Side-chain choices for a nanobody against yeast YOR238W

A phenylalanine on a short helix of the target lies at the heart of this site, with nanobody side chains gathered around it. The target is YOR238W, an uncharacterized protein from Saccharomyces cerevisiae. All structures and binding changes here are computed, not measured.

Target sequence: MDEKVELILVPCHSIWKSSSHPSDNSVNLGQLPEYWHLAPFQYEGNDHLAFIKHGLTAIKLLLQRFDTATVIFSGSQTKKEAGAISEAQSYYFLFEKLIRYVMSNDNIDVPNFDNELRLLLKEVKNLLSSQNVNVDELFYGGSITTEEFSLDSFDNLIYSIYRFEEVNKKFPQKITIIGFAFKMPRFISCHAKAIDYPQSNITYIGIDPKPANYNQTQLSKYYDDLVQMEDKNALSLFSSDWYATKDRLLTKKRSRNPFNRTAPYAQNIFCKENGKRIEGIEDDEEYFETKIKCKMPWSSPRQ

Starting nanobody sequence: QLQLVESGGGLVQAGGSLRLSCTASGSEYAMGWFRQGPGKEREFVAQISNSGDRTYYADSVKGRFTISRDNAKNTLYLQMNSLKSEDTAVYYCAAANPASSFVLEVWGKGTRVTVSS

The two are predicted to dock like this:
């Protein structure tokens, strides 16, 4: 009898275009930037390869912890041009295709994967083979699922906690987040604290984008700019708007919801009974002290 | 309220050159050029960092196109040399915050480039 206690969370960052077909004899496994709905800033760092590294790392950890972990891809229907498909569902489709591809092929050298990704794919294939993994059980047995209503990183965390409970009938005792390393402070120092999730029970695995053919000076400047822009446009905003209920973060959140999705998690205290979010929290510290601290199902009231 | 206005498009013979401009109304962002040819999906052309010291090009335009910016004038440029008929497209200026995929994307209305043989 499996007792699921660990949430392996993959925040999604784009939508894979499953209908895109190469003109040559290759197969679309997400390896080219044109197979994704990328934002302009996601090309320099080959962000699409990082997306694949995030998902494969999550599957690797699941294979090592199969009896106790659930992987959740998290992200909503955020791109009008992609239609009514969520980031999370597109990741789920891509990784099922990729896993079936490696189980069906002796040669798994995918064109345009970088060396790090090629090694990770081989490592996953070896785990699948050595454990005689049934791919249908892996993807359809409840070990990998989606959270499709998140519109920002705060949602990625809180909605995936409730999605985990929806699937496993208990809240996660441990969370491992797999995402961009430069985003770690907003998840650990802002979001987890804001919902009173125990710091000792949450881990972040960071895998950043990697520009091709940059010298050390160019790489250093690229990563410095990522951290500065993260601080300016995300971390500092969440530091003064813990629950994303105020003007700037709320406007960004609304712009990401072209299909008017409303999260269905009835127990989520950040949603009203009609499914609409709580907005306009004026004093975040007071809200935390009176509504959240030691009052969440995952809070450490036992201390 | 970032607004982007492209200019500089037109008709040019193959082998010729053309320079596109994009004027931004506000804050500094990483900026880029995209294009959409007849009956094709929009495709990436080039990107430049907000400071202007890093550039990235699609393989199809490397060595022929040069992206640059003048931050004092809030203007992005695309110098297109050795133009080919397959470069015929509507060219779009774009800006986005590099910190997250959840930030707003801002696009201009485009400028038409036609390369005749």
């Amino acid at each position: 009898m499996d007792e699921k206690v660990e949430l392996i969370l993959v925040p999604c960052h784009s939508i894979w275009k499953s209908s895109s077909h190469p003109s040559d004899n290759s197969v679309n496994l997400g390896q080219l930037p044109e197979y994704w709905h990328l934002a302009p800033f996601q090309y320099e760092g080959n962000d699409h390869l990082a997306f694949i590294k995030h998902g494969l790392t999550a599957i690797k950890l699941l294979l090592q912890r199969f009896d106790t972990a659930t992987v959740i891809f998290s992200g909503s229907q955020t791109k009008k041009e992609a239609g009514a498909i969520s980031e999370a569902q597109s990741y789920y489709f891509l990784f099922e295709k990729l896993i079936r591809y490696v189980m069906s092929n002796d040669n798994i050298d995918v064109p345009n994967f970088d060396n790090e990704l090629r090694l990770l794919l081989k490592e996953v294939k070896n785990l699948l083979s050595s454990q005689n993994v049934n791919v249908d059980e892996l993807f359809y047995g409840g070990s990998i699922t989606t959270e499709e209503f998140s519109l920002d990183s705060f949602d990625n965390l809180i909605y995936s906690i409730y999605r985990f409970e929806e699937v496993n009938k208990k809240f996660p005792q441990k969370i491992t987040i797999i995402g961009f390393a430069f985003k770690m402070p907003r998840f650990i120092s802002c979001h987890a604290k804001a919902i009173d999730y125990p710091q000792s029970n949450i881990t972040y695995i960071g895998i950043d984008p990697k520009p091709a053919n940059y010298n050390q000076t160019q790489l250093s400047k690229y990563y410095d700019d990522l951290v500065q822009m993260e601080d300016k446009n995300a971390l500092s905003l969440f530091s003064s708007d813990w629950y994303a209920t105020k003007d700037r973060l709320l406007t960004k959140k609304r712009s990401r919801n072209p299909f008017n999705r409303t999260a269905p998690y009835a127990q989520n205290i950040f949603c009203k009974e009609n499914g609409k979010r709580i907005e306009g929290i004026e004093d975040d510290e007071e809200y935390f002290e009176t509504k959240i601290k030691c009052k969440m199902p995952w809070s450490s009231p036992r201390q | 309220q970032l607004q982007l206005v492209e200019s500089g498009g037109g008709l040019v013979q193959a082998g010729g050159s053309l320079r596109l401009s994009c004027t931004a109304s506000g804050s500094e962002y990483a900026m880029g050029w995209f294009r959409q040819g007849p009956g094709k999906e929009r495709e990436f052309v080039a990107q430049i960092s907000n400071s202007g010291d890093r550039t990235y090009y699609a393989d199809s335009v490397k060595g022929r196109f040069t992206i640059s910016r003048d931050n004092a004038k809030n203007t992005l440029y695309l110098q297109m040399n050795s133009l080919k008929s397959e470069d015929t497209a509507v060219y779009y200026c774009a800006a986005a915050n590099p910190a997250s995929s959840f930030v707003l994307e801002v696009w201009g209305k485009g400028t038409r480039v036609t390369v005749s043989s």

Numbering runs sequentially along each chain, without an antibody scheme. The phenylalanine is target F41, and it shares its helix with P40, Y43 and E44. Each mutant is made from and compared with the reference, the best design so far.

1. Problem: Is the L104→N mutant predicted to be the better binder? Solution: Yes, predicted far better, and it becomes the reference. In the binder's long CDR3 loop, leucine only grazes target S255 and R256, and asparagine brushes these and K252. A polar amide may suit this polar, basic edge better than a hydrocarbon does, but such light contacts do not explain so large a gain.

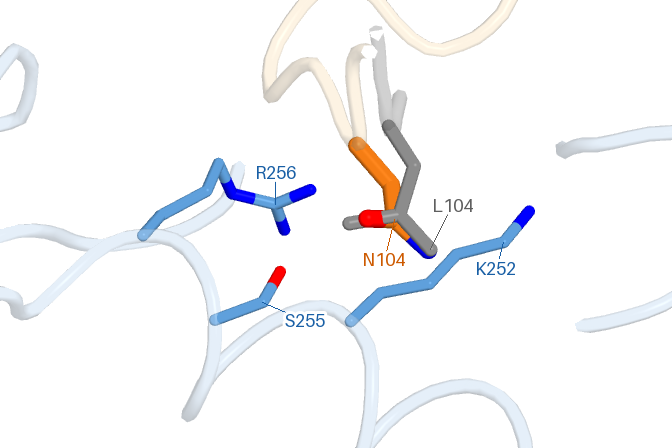
L104→N beside target K252, S255 and R256, with the old side chain gray, the new one orange and target residues blue. Only one of the repeated predictions is pictured each time, with dashes for its possible hydrogen bonds; only those that persist from model to model count as bonds in the text.

2. Problem: True or false: N97→I would boost affinity for the target. Solution: False; predicted affinity stays level, and the reference is unchanged. Binder N97, also in CDR3, rests against target N233 and hydrogen-bonds to it. Isoleucine keeps the packing without the bond, while the backbone of binder P98 picks up a bond to N233, perhaps compensating.

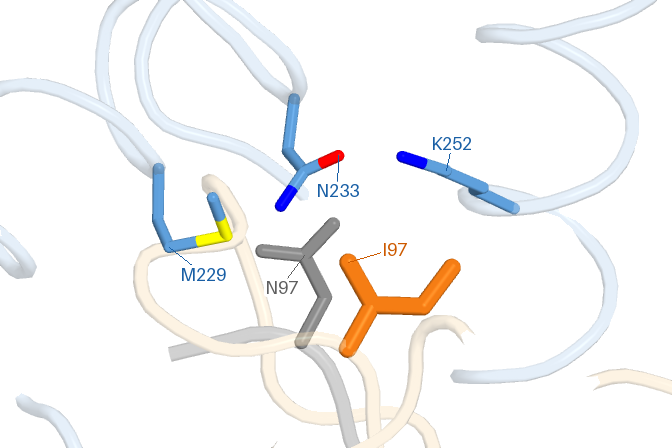
N97→I with target M229, N233 and K252.

3. Problem: State whether N97→K is favourable or unfavourable for binding. Solution: Neither; it is predicted neutral and is not kept. Lysine also lies against target N233 without the side-chain hydrogen bond, and it brings positive charge near target R248. New links, from binder P98 to target N233 and binder D53 to target K221, may offset these costs.

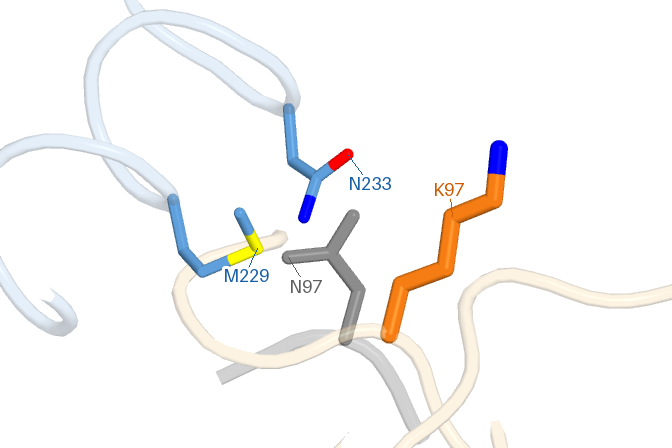
N97→K with target M229 and N233.

4. Problem: Does S101→L weaken binding? Solution: Yes, it is predicted to, so serine stays. Binder S101 hydrogen-bonds to target K183. Leucine instead leans on target H13 and bonds through its backbone to target R256. The lost hydroxyl and added bulk plausibly suit this polar spot less well.

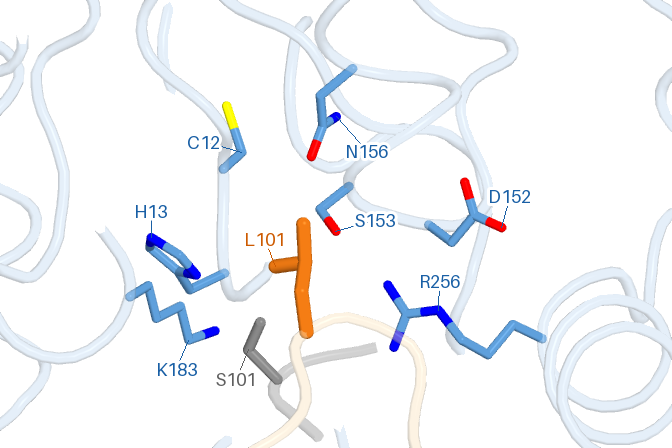
S101→L among target H13, D152, S153, K183 and R256.

5. Problem: What would you expect N97→Q to do to the strength of binding, if anything? Solution: Strengthen it, by the prediction, and this mutant becomes the reference. Glutamine stays against target N233 but directs its hydrogen bond to target K252. The accompanying gains at binder P98 and D53 also appear with lysine, so the likelier advantage is an uncharged amide long enough to reach K252.

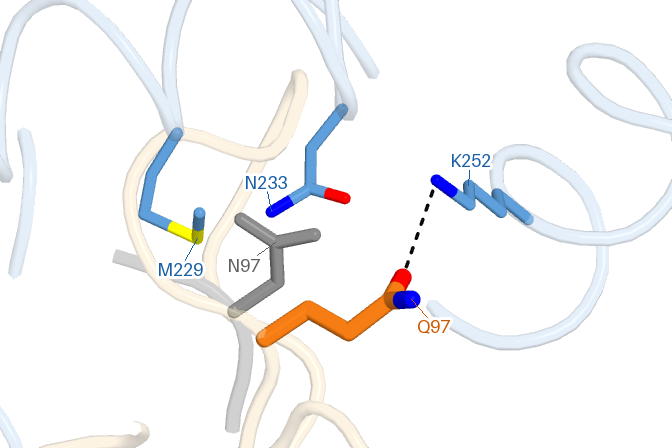
N97→Q with target M229, N233 and K252.

6. Problem: Is the F102→R mutant predicted to bind better? Solution: No, predicted worse, and the reference stands. Binder F102 nestles against target S150, L151, D152 and R256. Arginine makes a salt bridge with target E87 and hydrogen bonds to N156 and the backbone of C12 and D152, while binder Q97 loses its hold on target N233 and K252. The new polar contacts apparently fail to repay the lost aromatic packing and the rearranged loop contacts.

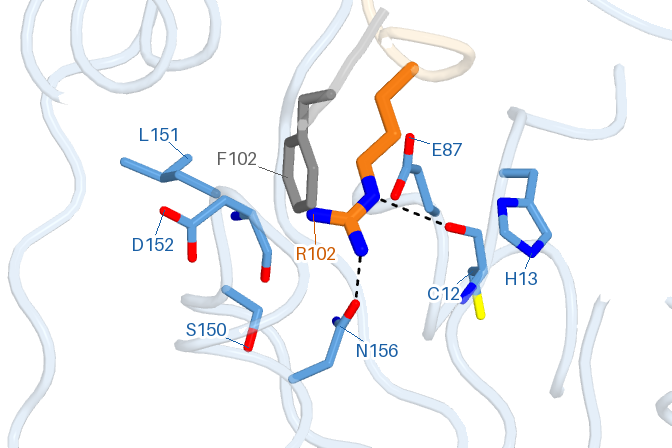
F102→R near target C12, H13, E87, L151 and D152, with the old binder laid onto the new pose.

7. Problem: True or false: E28→Y together with M31→K would boost affinity. Solution: False; predicted affinity falls sharply, and neither edit is kept. In the reference, binder E28 forms a salt bridge with target K232, and binder M31 only skims target P40. The mutant cannot be placed reliably on the target, so its contacts are unknown and neither edit can be blamed alone.

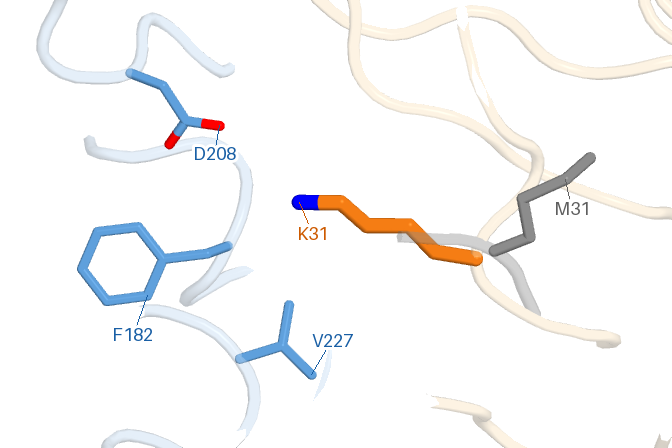
M31→K with target F182, D208 and V227, the old binder overlaid on the new pose.

8. Problem: State whether Q47→F is favourable or unfavourable for binding. Solution: Neither; it looks neutral as modelled, and the reference holds. Binder Q47, on the framework face, touches target P40 and F41 and hydrogen-bonds to the backbone of P40, Y43 and E44. Phenylalanine covers P40, F41 and E44 but cannot make those bonds, which suggests an even trade of polar contact for packing.

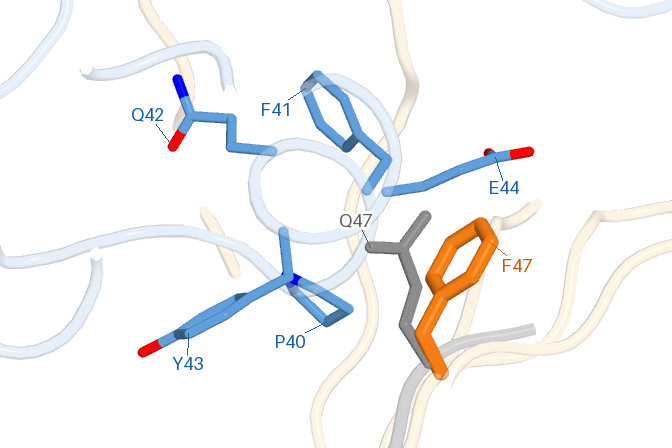
Q47→F beside the target stretch from P40 to E44.

9. Problem: Does combining E28→T with Q97→H weaken binding? Solution: Yes, predicted binding is far weaker, and both edits are dropped. They replace the binder residues that pair with target K232 and with N233 and K252, and no trustworthy arrangement of the complex emerges. This mutant shares the loss of E28 with mutant 7, which hints that its salt bridge matters, but neither isolates it.

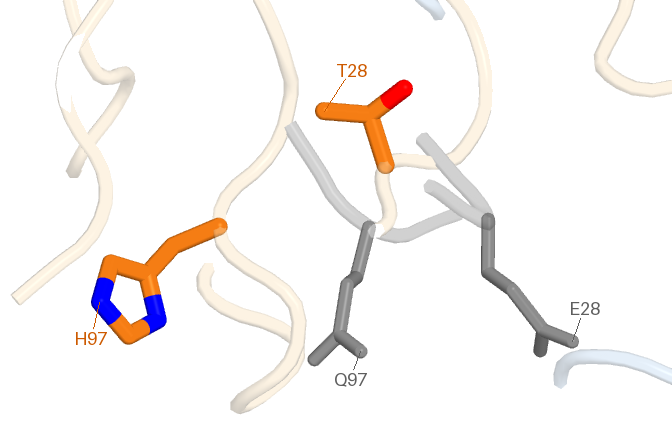
Q97→H and E28→T, with the old binder laid onto the new pose and no target residue near enough to draw.

10. Problem: What, if anything, would you expect Q47→Y to do to binding? Solution: It is predicted to strengthen it, and tyrosine joins the reference. Like phenylalanine, the ring lies on target P40, F41 and E44, but its hydroxyl adds a hydrogen bond to E44. Since phenylalanine only matches glutamine, the gain seems to come from combining ring packing with a polar group.

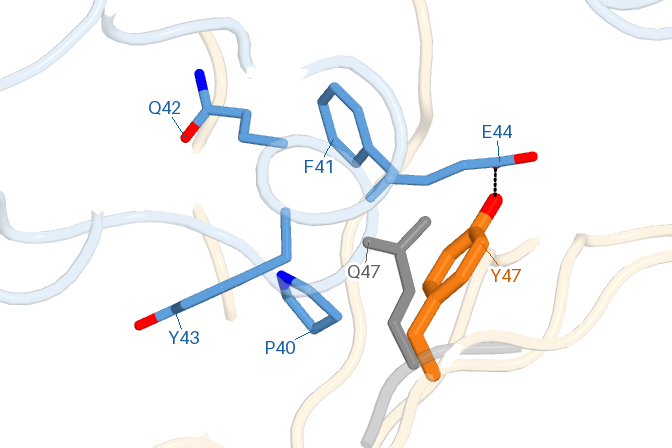
Q47→Y with target P40, F41, Q42, Y43 and E44.

11. Problem: Is the A94→I mutant predicted to be the better binder? Solution: No, predicted comparable, so alanine remains. At the base of the binder's CDR3, either side chain meets target P40. Elsewhere binder F44 gains contact with P40 while binder Y47 loses its bond to target E44, so the extra bulk appears merely to redistribute contacts.

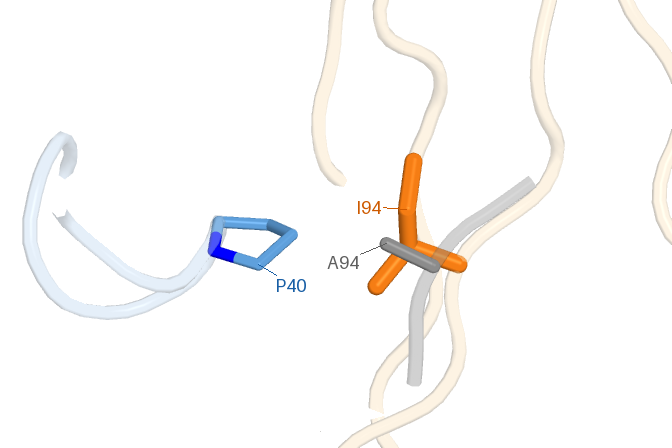
A94→I beside target P40.

12. Problem: True or false: Y47→V would boost affinity. Solution: False; computed affinity probably goes down, and tyrosine stays. Valine touches target P40 and Y43 but gives up F41 and E44, including the hydrogen bond. Binder E41 also loses its salt bridge to target K17. A short, branched side chain seems unable to span the helix as tyrosine does.

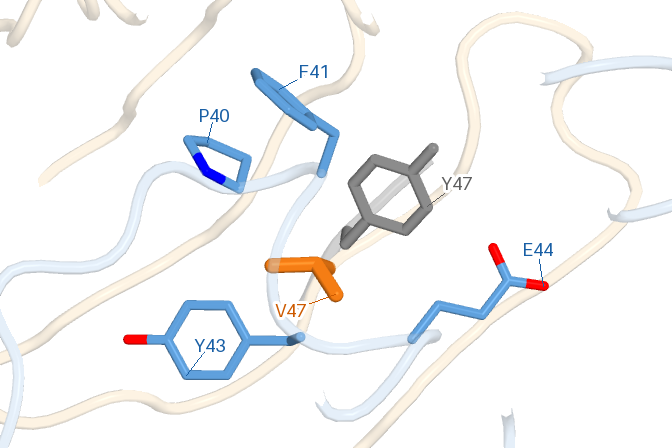
Y47→V with target P40, F41, Y43 and E44.

13. Problem: State whether E105→K is favourable or unfavourable for binding. Solution: Unfavourable in the prediction, so it is not kept. Binder E105 sits on target A39, paired with target K79 but close to the like charge of E81. Lysine pairs with E81 instead, bonds to the backbone of target L38 and touches L38, A39 and P40. These contacts look reasonable, so the cost may lie in positive charge near K79 or in shifts elsewhere.

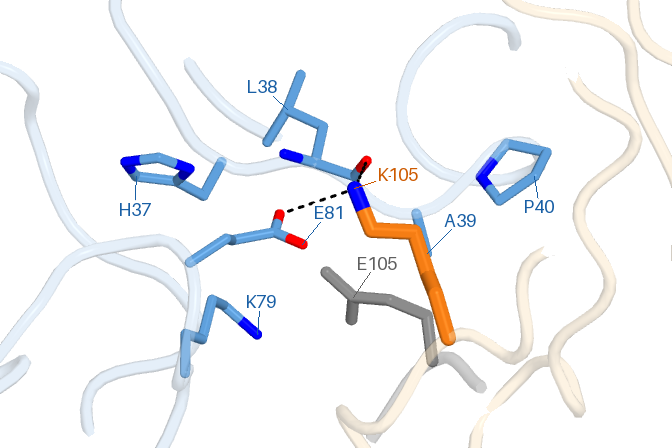
E105→K among target L38, A39, P40, K79 and E81.

14. Problem: Does E105→N weaken binding? Solution: No, modelled binding looks unaffected, and the reference keeps glutamate. Asparagine remains on target A39 and exchanges the salt bridge to K79 for a hydrogen bond to the L38 backbone. The bridge therefore seems replaceable, and its loss alone is unlikely to explain the lysine result.

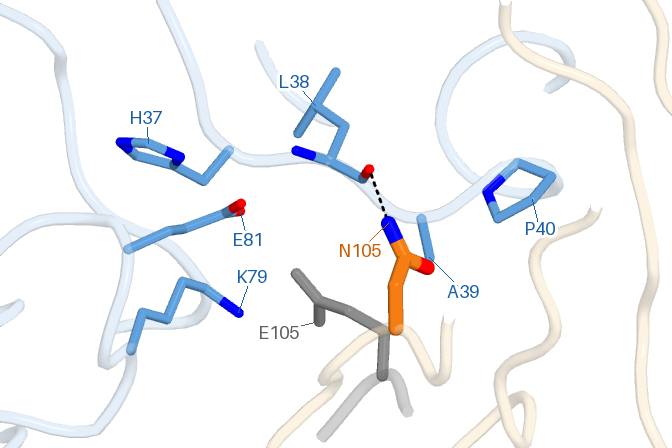
E105→N among target L38, A39, P40, K79 and E81.

The best design overall is mutant 10, which carries Q47→Y, N97→Q and L104→N. It is predicted to bind far better than the start, and its interface is modelled with confidence.

Final nanobody sequence: QLQLVESGGGLVQAGGSLRLSCTASGSEYAMGWFRQGPGKEREFVAYISNSGDRTYYADSVKGRFTISRDNAKNTLYLQMNSLKSEDTAVYYCAAAQPASSFVNEVWGKGTRVTVSS

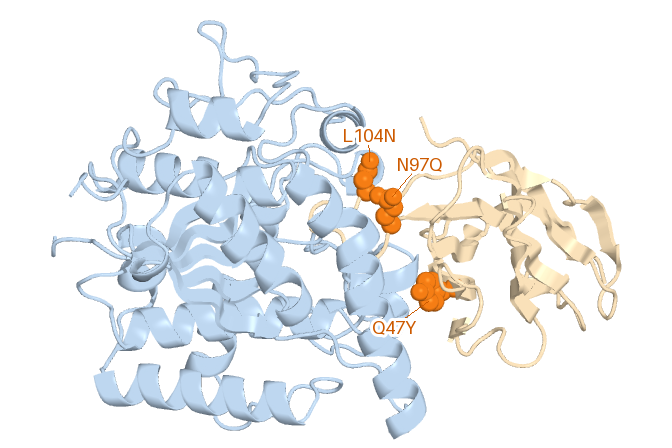
The whole final complex, with the target pale blue, the binder pale orange and side chains that differ from the start as orange spheres.

The predictions favour a binder that covers the target's P40 to E44 helix. Binder F34, F44 and Y56 lie against target Y43, while binder A96, P98 and V103 surround F41 and binder R54 bridges target E44 and D225, though none of these is varied here. At binder position 47, a ring with a hydroxyl does best, and extra bulk at 94 brings no gain.

In CDR3, the predictions favour glutamine at 97 to reach target K252, a small polar serine at 101 near K183, and phenylalanine at 102 against D152 and R256. Asparagine at 104 gives the largest predicted gain, and in the final complex it hydrogen-bonds to target S255. Position 105 accepts glutamate or asparagine. They disfavour leucine at 101 or 104, arginine at 102, lysine at 105 and probably valine at 47. Keeping binder E28 opposite target K232 is prudent, although the evidence comes only from paired edits.